# Mutating a minibinder against a Litoreibacter DUF3859 protein

Target, a DUF3859 domain-containing protein from Litoreibacter (possibly a single domain): MRELLKATIIGLLSFTTAAQAQHMDSVAPDALYDSTLVSKLEYGLVCPSGNSTKMPAPGTHLGFITQRDQSQRIEHTTQIVPLSEGIGFGVDVHLPDGLELRDAEITVTHPPYPGTDVTTESWTSSLLPQASNLNFFLFEFPFEMVAGEWGIQASHDGRLVYSVSFNVVDPSRIPHLSRYCDGALMS

Starting binder, 64 residues: MSDDRRFRVLINYKDGRREELDLSAAELDRFQDEEAPTLTERGNSVTVYNIIDGELFQLPGNPR

Structure prediction before any mutation:
């Protein structure tokens, strides 16, 4: 007597990625960094200077970044940003000696732009040791002028490098910062 | 002087190749006009630093 049992065993190789606990520290509330990847984190206002050129970046709202021709710096440490045209805000990260994070993903999160569901924009930037690695957002066009919670994050190979939240407010609420970059926005 | 090679350009290609260039201001201006947009359109990354006293200072971009 032949019993014909056709058992098709489909072996699925399950790849389980072990989530590794990150060593997240903070320099302020909602200003977080991985202490194994970051030696110093600065954040605040950026007063952009110099000229810029367009560089394709399909992960952004309009599909490009404006690349500066000069270095920039954090001019004032704050997580409270006036909603003023010509003001920028950003994060400057320093890495430990000998650590290089090539092709990091820089992400800006923001309230929806008017008439859209756009809340996230991203582009690629390398982060080098012995360097100031600054990435920022600039209020330049009317559609970007949205008060609320903004964030800037960097990730590399699926690991969060830093995450800093900013509260963008009506300039009348912080008059000492509302015109901070007046006369500094140059071309 | 405009001929000082005071800028460093990192190019990371999609295929894993890396390129590092030290450029003058004039050379960087030509690179940004003529080469960098095509590189980034093809999915490569370009990061630029100013070299000041042996230290690197990123020339940042902002999204649009």
């Amino acid at each position: 007597m032949r019993e014909l049992l056709k058992a098709t065993i489909i072996g699925l190789l399950s790849f389980t990625t072990a989530a590794q606990a990150q060593h997240m520290d903070s320099v302020a509330p909602d200003a977080l960094y991985d202490s194994t990847l970051v030696s110093k984190l600065e954040y605040g206002l950026v007063c952009p200077s110099g000229n810029s050129t367009k560089m394709p970046a399909p992960g952004t709202h309009l599909g490009f970044i404006t690349q500066r021709d000069q270095s920039q710096r954090i001019e004032h440490t704050t997580q409270i940003v006036p909603l003023s045209e010509g003001i920028g805000f950003g994060v400057d990260v320093h890495l430990p000696d000998g650590l290089e994070l090539r092709d990091a993903e820089i992400t800006v999160t923001h309230p929806p732009y008017p008439g859209t569901d756009v809340t996230t924009e991203s582009w690629t930037s390398s982060l080098l040791p012995q360097a100031s690695n600054l990435n920022f957002f600039l209020f330049e066009f009317p559609f970007e002028m949205v008060a609320g919670e903004w964030g800037i994050q960097a990730s590399h190979d699926g690991r969060l490098v830093y995450s800093v939240s900013f509260n963008v407010v009506d300039p009348s609420r912080i008059p000492h910062l509302s015109r901070y970059c007046d006369g500094a926005l140059m071309s | 002087m405009s001929d000082d090679r005071r800028f460093r350009v990192l190019i990371n290609y999609k295929d894993g190749r890396r390129e590092e260039l030290d450029l003058s201001a004039a050379e960087l201006d030509r690179f940004q006009d003529e080469e960098a947009p095509t590189l980034t359109e093809r999915g490569n990354s370009v990061t630029v630093y100013n070299i000041i006293d042996g230290e690197l200072f990123q020339l940042p971009g902002n999204p649009r």

The site consists mostly of target strands and loops. The binder's first helix rests on target Met55 and Pro56, and its third strand crosses target Asp103 and Ser126. Its C-terminal segment runs between target residues 60–72 and 132–144, ending beside the acidic Glu140 and Glu144.

All structures and binding outcomes here are computed, not measured. Each step mutates the template, the best binder so far, and is compared with it. The template changes only where stated.

## Step 1. Positions 37, 59 and 63

Proline 37 to alanine, leucine 59 to phenylalanine and proline 63 to isoleucine together make the modelled interface deteriorate sharply. In the template, binder Pro37 touches target Pro56, Leu59 lies along the target loop at Asp69–Ser71, and Pro63 sits against target Trp123 and Phe137. The variant cannot be placed reliably, and no single mutation can be blamed.

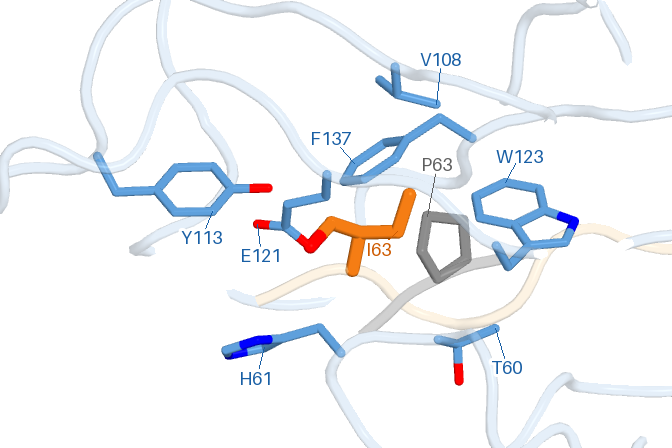
Proline 63 to isoleucine near target Trp123 and Phe137, with the old side chain gray, the new one orange and target residues blue. These views use one predicted model apiece and draw its polar contacts as dashes; the discussion ignores those that don't recur across predictions.

## Step 2. Position 50

With asparagine 50 to glutamate, the binder is predicted to bind more tightly. This third-strand residue only grazed target Ser71 and now hydrogen-bonds to it, probably because glutamate reaches farther. Binder Gln32 also gains contact with target Met55. The variant becomes the template.

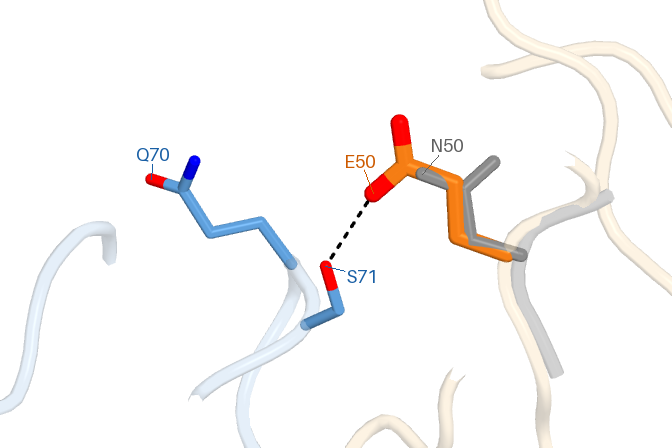
Asparagine 50 to glutamate beside target Gln70 and Ser71.

## Step 3. Position 49

Tyrosine 49 to histidine leaves predicted binding about level. The smaller ring still packs against target Leu128 and hydrogen-bonds to Asn133, but loses its bonds to the target backbone at Ser126 and Leu128. Those bonds appear dispensable, though a new backbone bond from binder Gln58 to target Gln72 may compensate. Tyrosine stays.

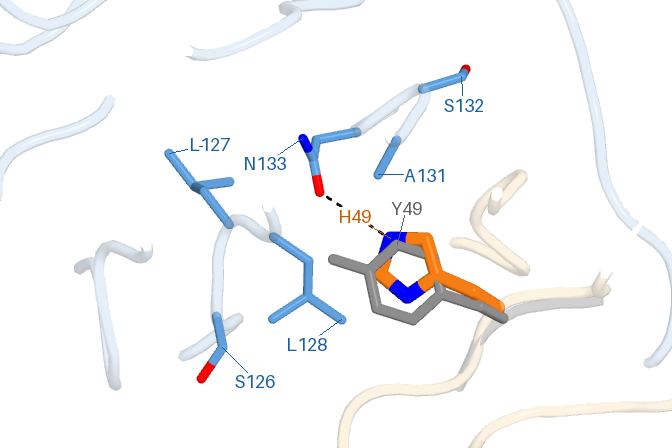
Tyrosine 49 to histidine near target Ser126, Leu128 and Asn133.

## Step 4. Positions 45, 49 and 50

The modelled interface deteriorates under serine 45 to glutamine, tyrosine 49 to phenylalanine and glutamate 50 to alanine. Binder Gln45 switches its hydrogen bond from target Asp103 to Ser126. Phe49, lacking a hydroxyl, only packs, and Ala50 lets go of target Ser71. Lost polar contacts along this strand are a plausible shared cause.

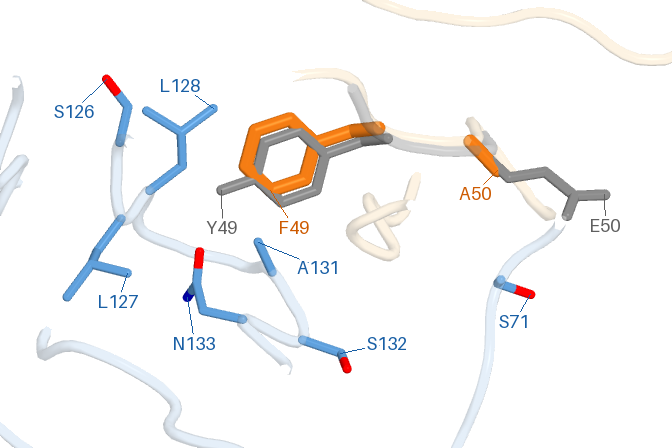
Tyrosine 49 to phenylalanine and glutamate 50 to alanine, with target Ser71, Leu128 and Asn133.

## Step 5. Positions 28, 37 and 47

Combining leucine 28 to phenylalanine, proline 37 to alanine and threonine 47 to tyrosine weakens predicted binding. On the binder helix, Phe28 reaches target Asp69, while Ala37 loses target Met55. Tyr47 trades a bond to the target's Ser126 backbone for bonds to Asp103 and Thr124, and binder Asn12 loses its bond to Ser126. The larger rings may disturb existing contacts as they make new ones.

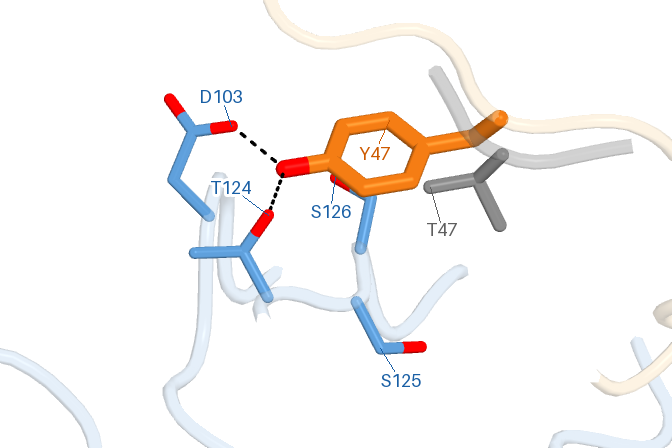
Threonine 47 to tyrosine beside target Asp103, Thr124 and Ser126.

## Step 6. Position 18

Arginine 18 to isoleucine makes little difference to the modelled interface. This second-strand residue loses its salt bridge with target Glu100 but still packs against Arg102. The bridge may be worth little with that positive target residue so close. Arginine is retained.

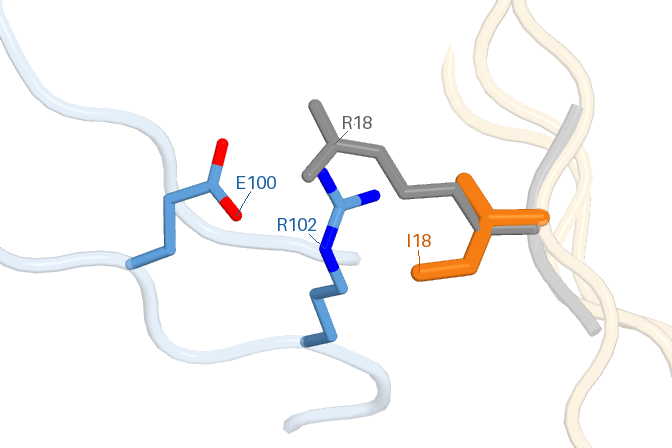
Arginine 18 to isoleucine beside target Glu100 and Arg102.

## Step 7. Position 62

After asparagine 62 to proline, predicted binding is essentially unchanged. Proline preserves backbone bonding to target Thr66 and packing against Phe136, and also touches target Arg68 and Leu138. The binder's last strand seems to accommodate the ring without profiting from it.

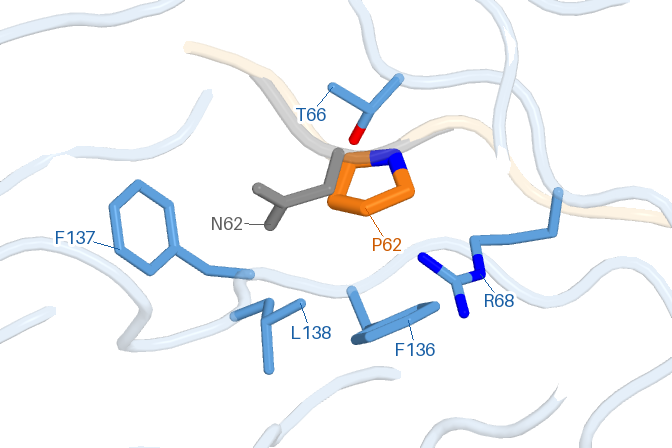
Asparagine 62 to proline near target Thr66, Phe136 and Leu138.

## Step 8. Positions 36, 37 and 50

A variant carrying alanine 36 to serine, proline 37 to alanine and glutamate 50 to valine is predicted to bind more weakly. The polar Ser36 hardly meets hydrophobic target Met55, and Ala37 shifts to target Pro56. Valine cannot hydrogen-bond through its side chain and only brushes target Ser71. Either the helix or the strand could account for the loss.

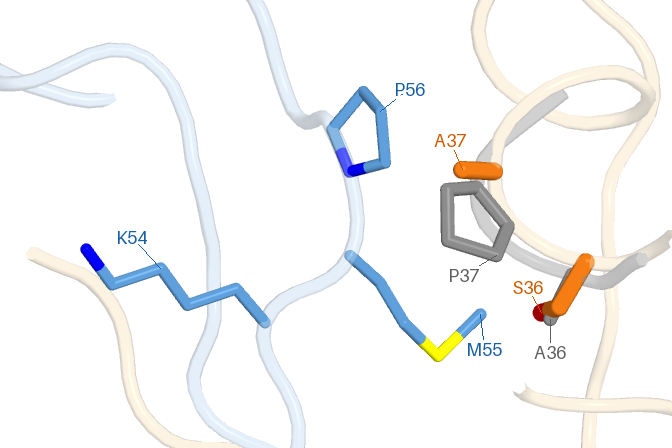
Proline 37 to alanine and alanine 36 to serine beside target Met55 and Pro56.

## Step 9. Positions 48, 58 and 64

With valine 48 to tyrosine, glutamine 58 to threonine and arginine 64 to tyrosine, the modelled interface deteriorates. Binder Tyr48 gains packing against target Gln67, but the shorter Thr58 no longer bonds to target Ser125. Tyr64 keeps contact with target Phe64 and Phe141 while forfeiting the salt bridges to Glu140 and Glu144. Losing that charge pairing probably contributes.

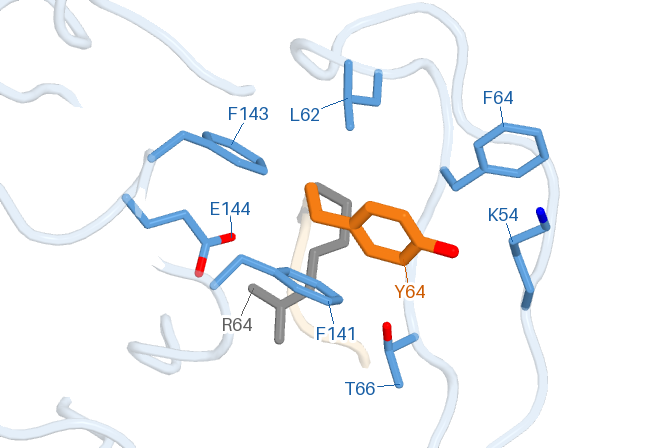
Arginine 64 to tyrosine near target Phe64, Phe141 and Glu144.

## Step 10. Positions 45, 63 and 64

Serine 45 to histidine, proline 63 to leucine and arginine 64 to methionine yield much weaker predicted binding. Binder His45 still bonds to target Asp103, and Leu63 still meets target Trp123 and Phe137. Neutral Met64 loses the salt bridges and the backbone bonds to target residues 60–64. The binder's tail is the likely culprit, though its mutations are not separated.

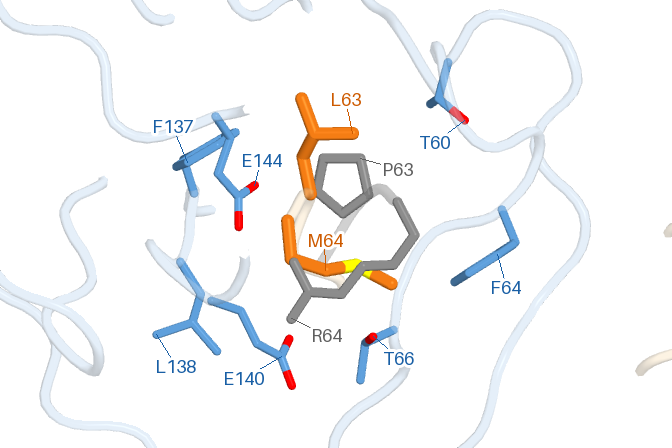
Arginine 64 to methionine and proline 63 to leucine near target Phe137, Glu140 and Glu144, with the old binder laid onto the new pose.

## Step 11. Position 59

Leucine 59 to aspartate is predicted to weaken binding greatly. The leucine, in a binder loop, packed along target Arg68–Ser71, and its replacement leaves no dependable model of the complex. A carboxylate here may be costly to shield from water, or may be repelled by target Asp69.

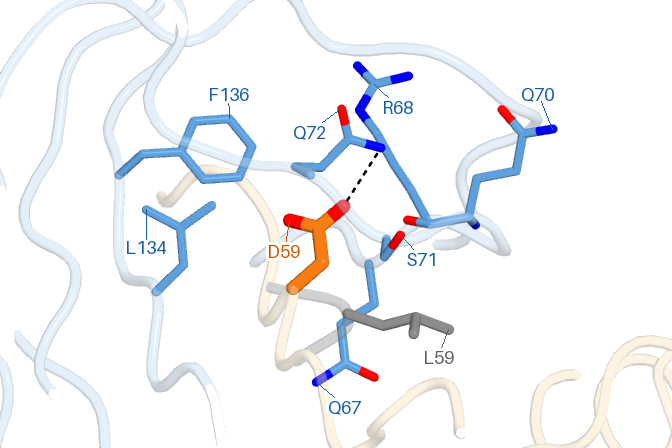
Leucine 59 to aspartate near target Arg68, Gln70 and Ser71.

## Step 12. Positions 47, 57 and 62

The modelled interface deteriorates severely with threonine 47 to tyrosine, phenylalanine 57 to histidine and asparagine 62 to leucine. Binder Tyr47 again gives up the bond to the target's Ser126 backbone, His57 stays on target Ser132, and Leu62 moves from target Phe136 to Trp123. The binder helix also loses contacts with target Met55 and Pro56, suggesting a wider shift.

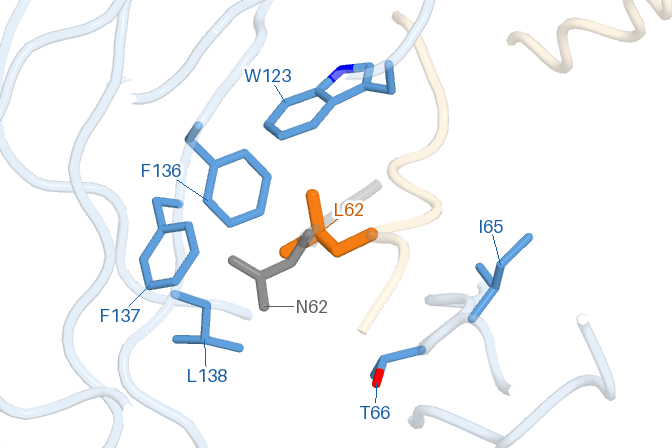
Asparagine 62 to leucine near target Thr66, Trp123 and Phe136.

## Step 13. Position 50

Given glutamate 50 to aspartate, the binder is predicted to bind more weakly. The charge is the same, but the side chain is one methylene shorter and loses its hydrogen bond to target Ser71. Together with asparagine, alanine and valine, this suggests that the position needs a polar group with enough reach.

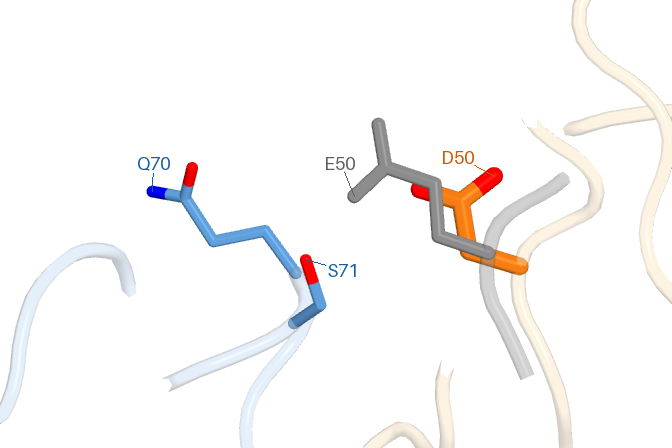
Glutamate 50 to aspartate beside target Gln70 and Ser71.

## Step 14. Position 60

Proline 60 to arginine causes a large drop in predicted binding. The loop proline nestled among target Arg68, Gln72, Leu134 and Phe136, with a backbone bond to Arg68. Arginine instead bonds to target Ser125 and Asn135, and the binder helix loses contacts. A compact, rigid ring probably suits this niche better than a long, charged chain.

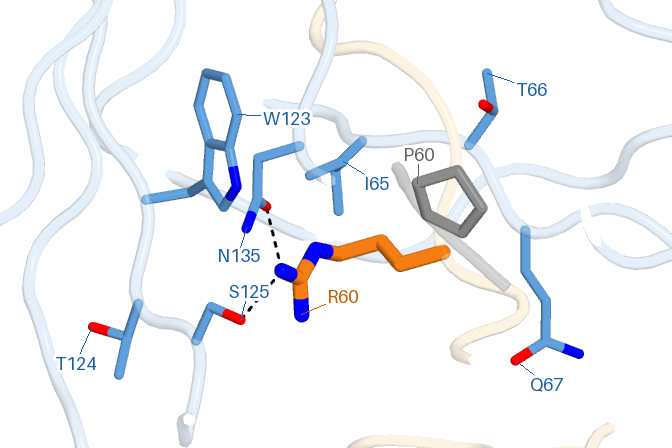
Proline 60 to arginine near target Trp123, Ser125 and Asn135.

## Step 15. Positions 33, 56 and 59

Under aspartate 33 to phenylalanine, leucine 56 to isoleucine and leucine 59 to phenylalanine, the modelled interface deteriorates drastically. Binder Asp33 only skimmed target Thr53, while Leu56 packed against target Ala131 and paired its backbone with Ser132. No reliable pose emerges. Phe59 recurs from step 1 and may be too bulky, but it is never tested alone.

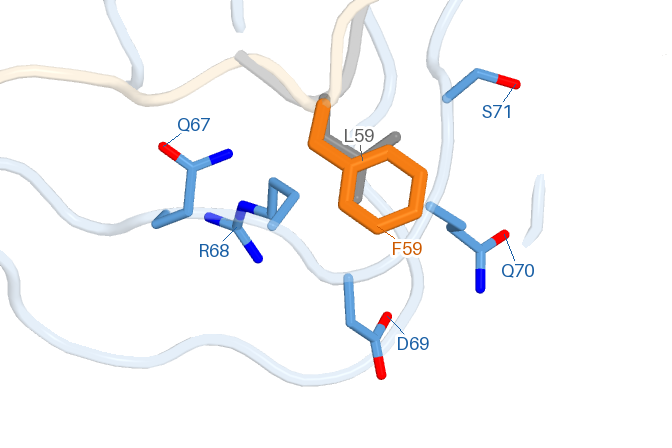
Leucine 59 to phenylalanine beside target Gln67–Ser71.

## Step 16. Positions 48, 59 and 62

The modelled interface improves with valine 48 to isoleucine, leucine 59 to alanine and asparagine 62 to glutamine. Binder Ile48 packs against target Gln67, which valine scarcely reached. Ala59 keeps the backbone bond to Gln67 but packs only against target Gln70, so leucine's bulk appears unnecessary. The longer Gln62 adds contact with target Phe137 and Leu138 and bonds to the latter's backbone. Credit cannot be divided, and all three mutations enter the template.

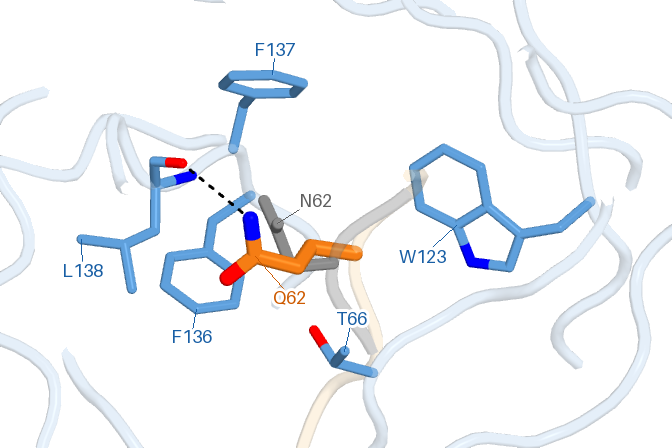
Asparagine 62 to glutamine near target Phe136, Phe137 and Leu138.

## Step 17. Position 63

With proline 63 to glutamine, the binder is predicted to bind far more weakly, and its position on the target becomes uncertain. The proline packed against target Val108, Trp123 and Phe137. Variants containing hydrophobic isoleucine or leucine here also fare badly, albeit with other mutations, so the ring's shape and rigidity may matter as well as its nonpolar surface.

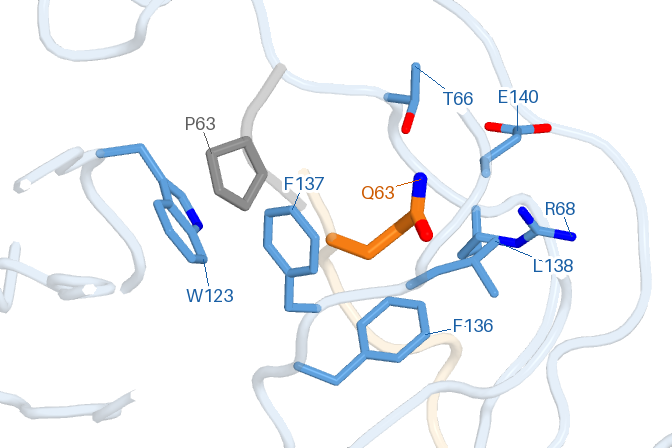
Proline 63 to glutamine near target Trp123 and Phe137, with the variant laid onto the earlier design's pose.

## The final design

The best design comes from step 16 and differs from the start at Ile48, Glu50, Ala59 and Gln62. It is predicted to bind far more tightly than the starting binder, with a confidently modelled interface.

Final sequence: MSDDRRFRVLINYKDGRREELDLSAAELDRFQDEEAPTLTERGNSVTIYEIIDGELFQAPGQPR

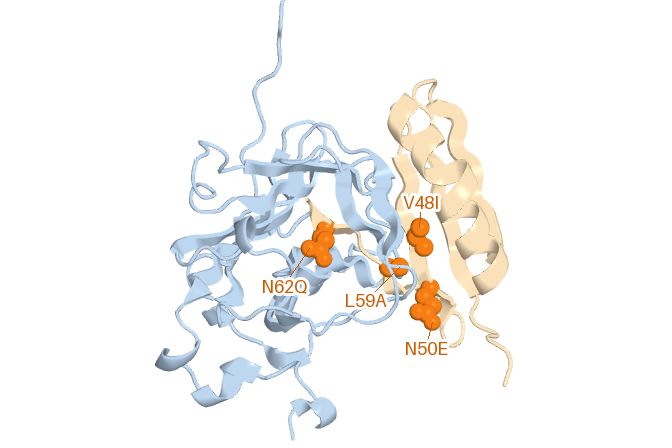
The final complex, with the target pale blue, the binder pale orange and the side chains that differ from the start as orange spheres.

## What this target wants

The predictions favor a binder whose C-terminal segment makes backbone bonds to target Thr66, Arg68 and Ser132. Single mutations give the clearest guidance: keep proline at binder position 60, beside target Leu134 and Phe136, and at 63, against target Trp123 and Phe137. Position 50 favors glutamate, long enough to reach target Ser71.

Combined mutations more tentatively support isoleucine at binder position 48, a small neutral residue at 59, glutamine at 62, and arginine at 64 facing target Glu140 and Glu144. They also favor keeping the helix against target Met55 and Pro56. Binder position 18 tolerates isoleucine, and 49 tolerates histidine.

The models argue against aspartate at binder position 59, shorter side chains at 50, and long polar replacements for Pro60 or Pro63. Large aromatic rings at 47 and 59 are also suspect.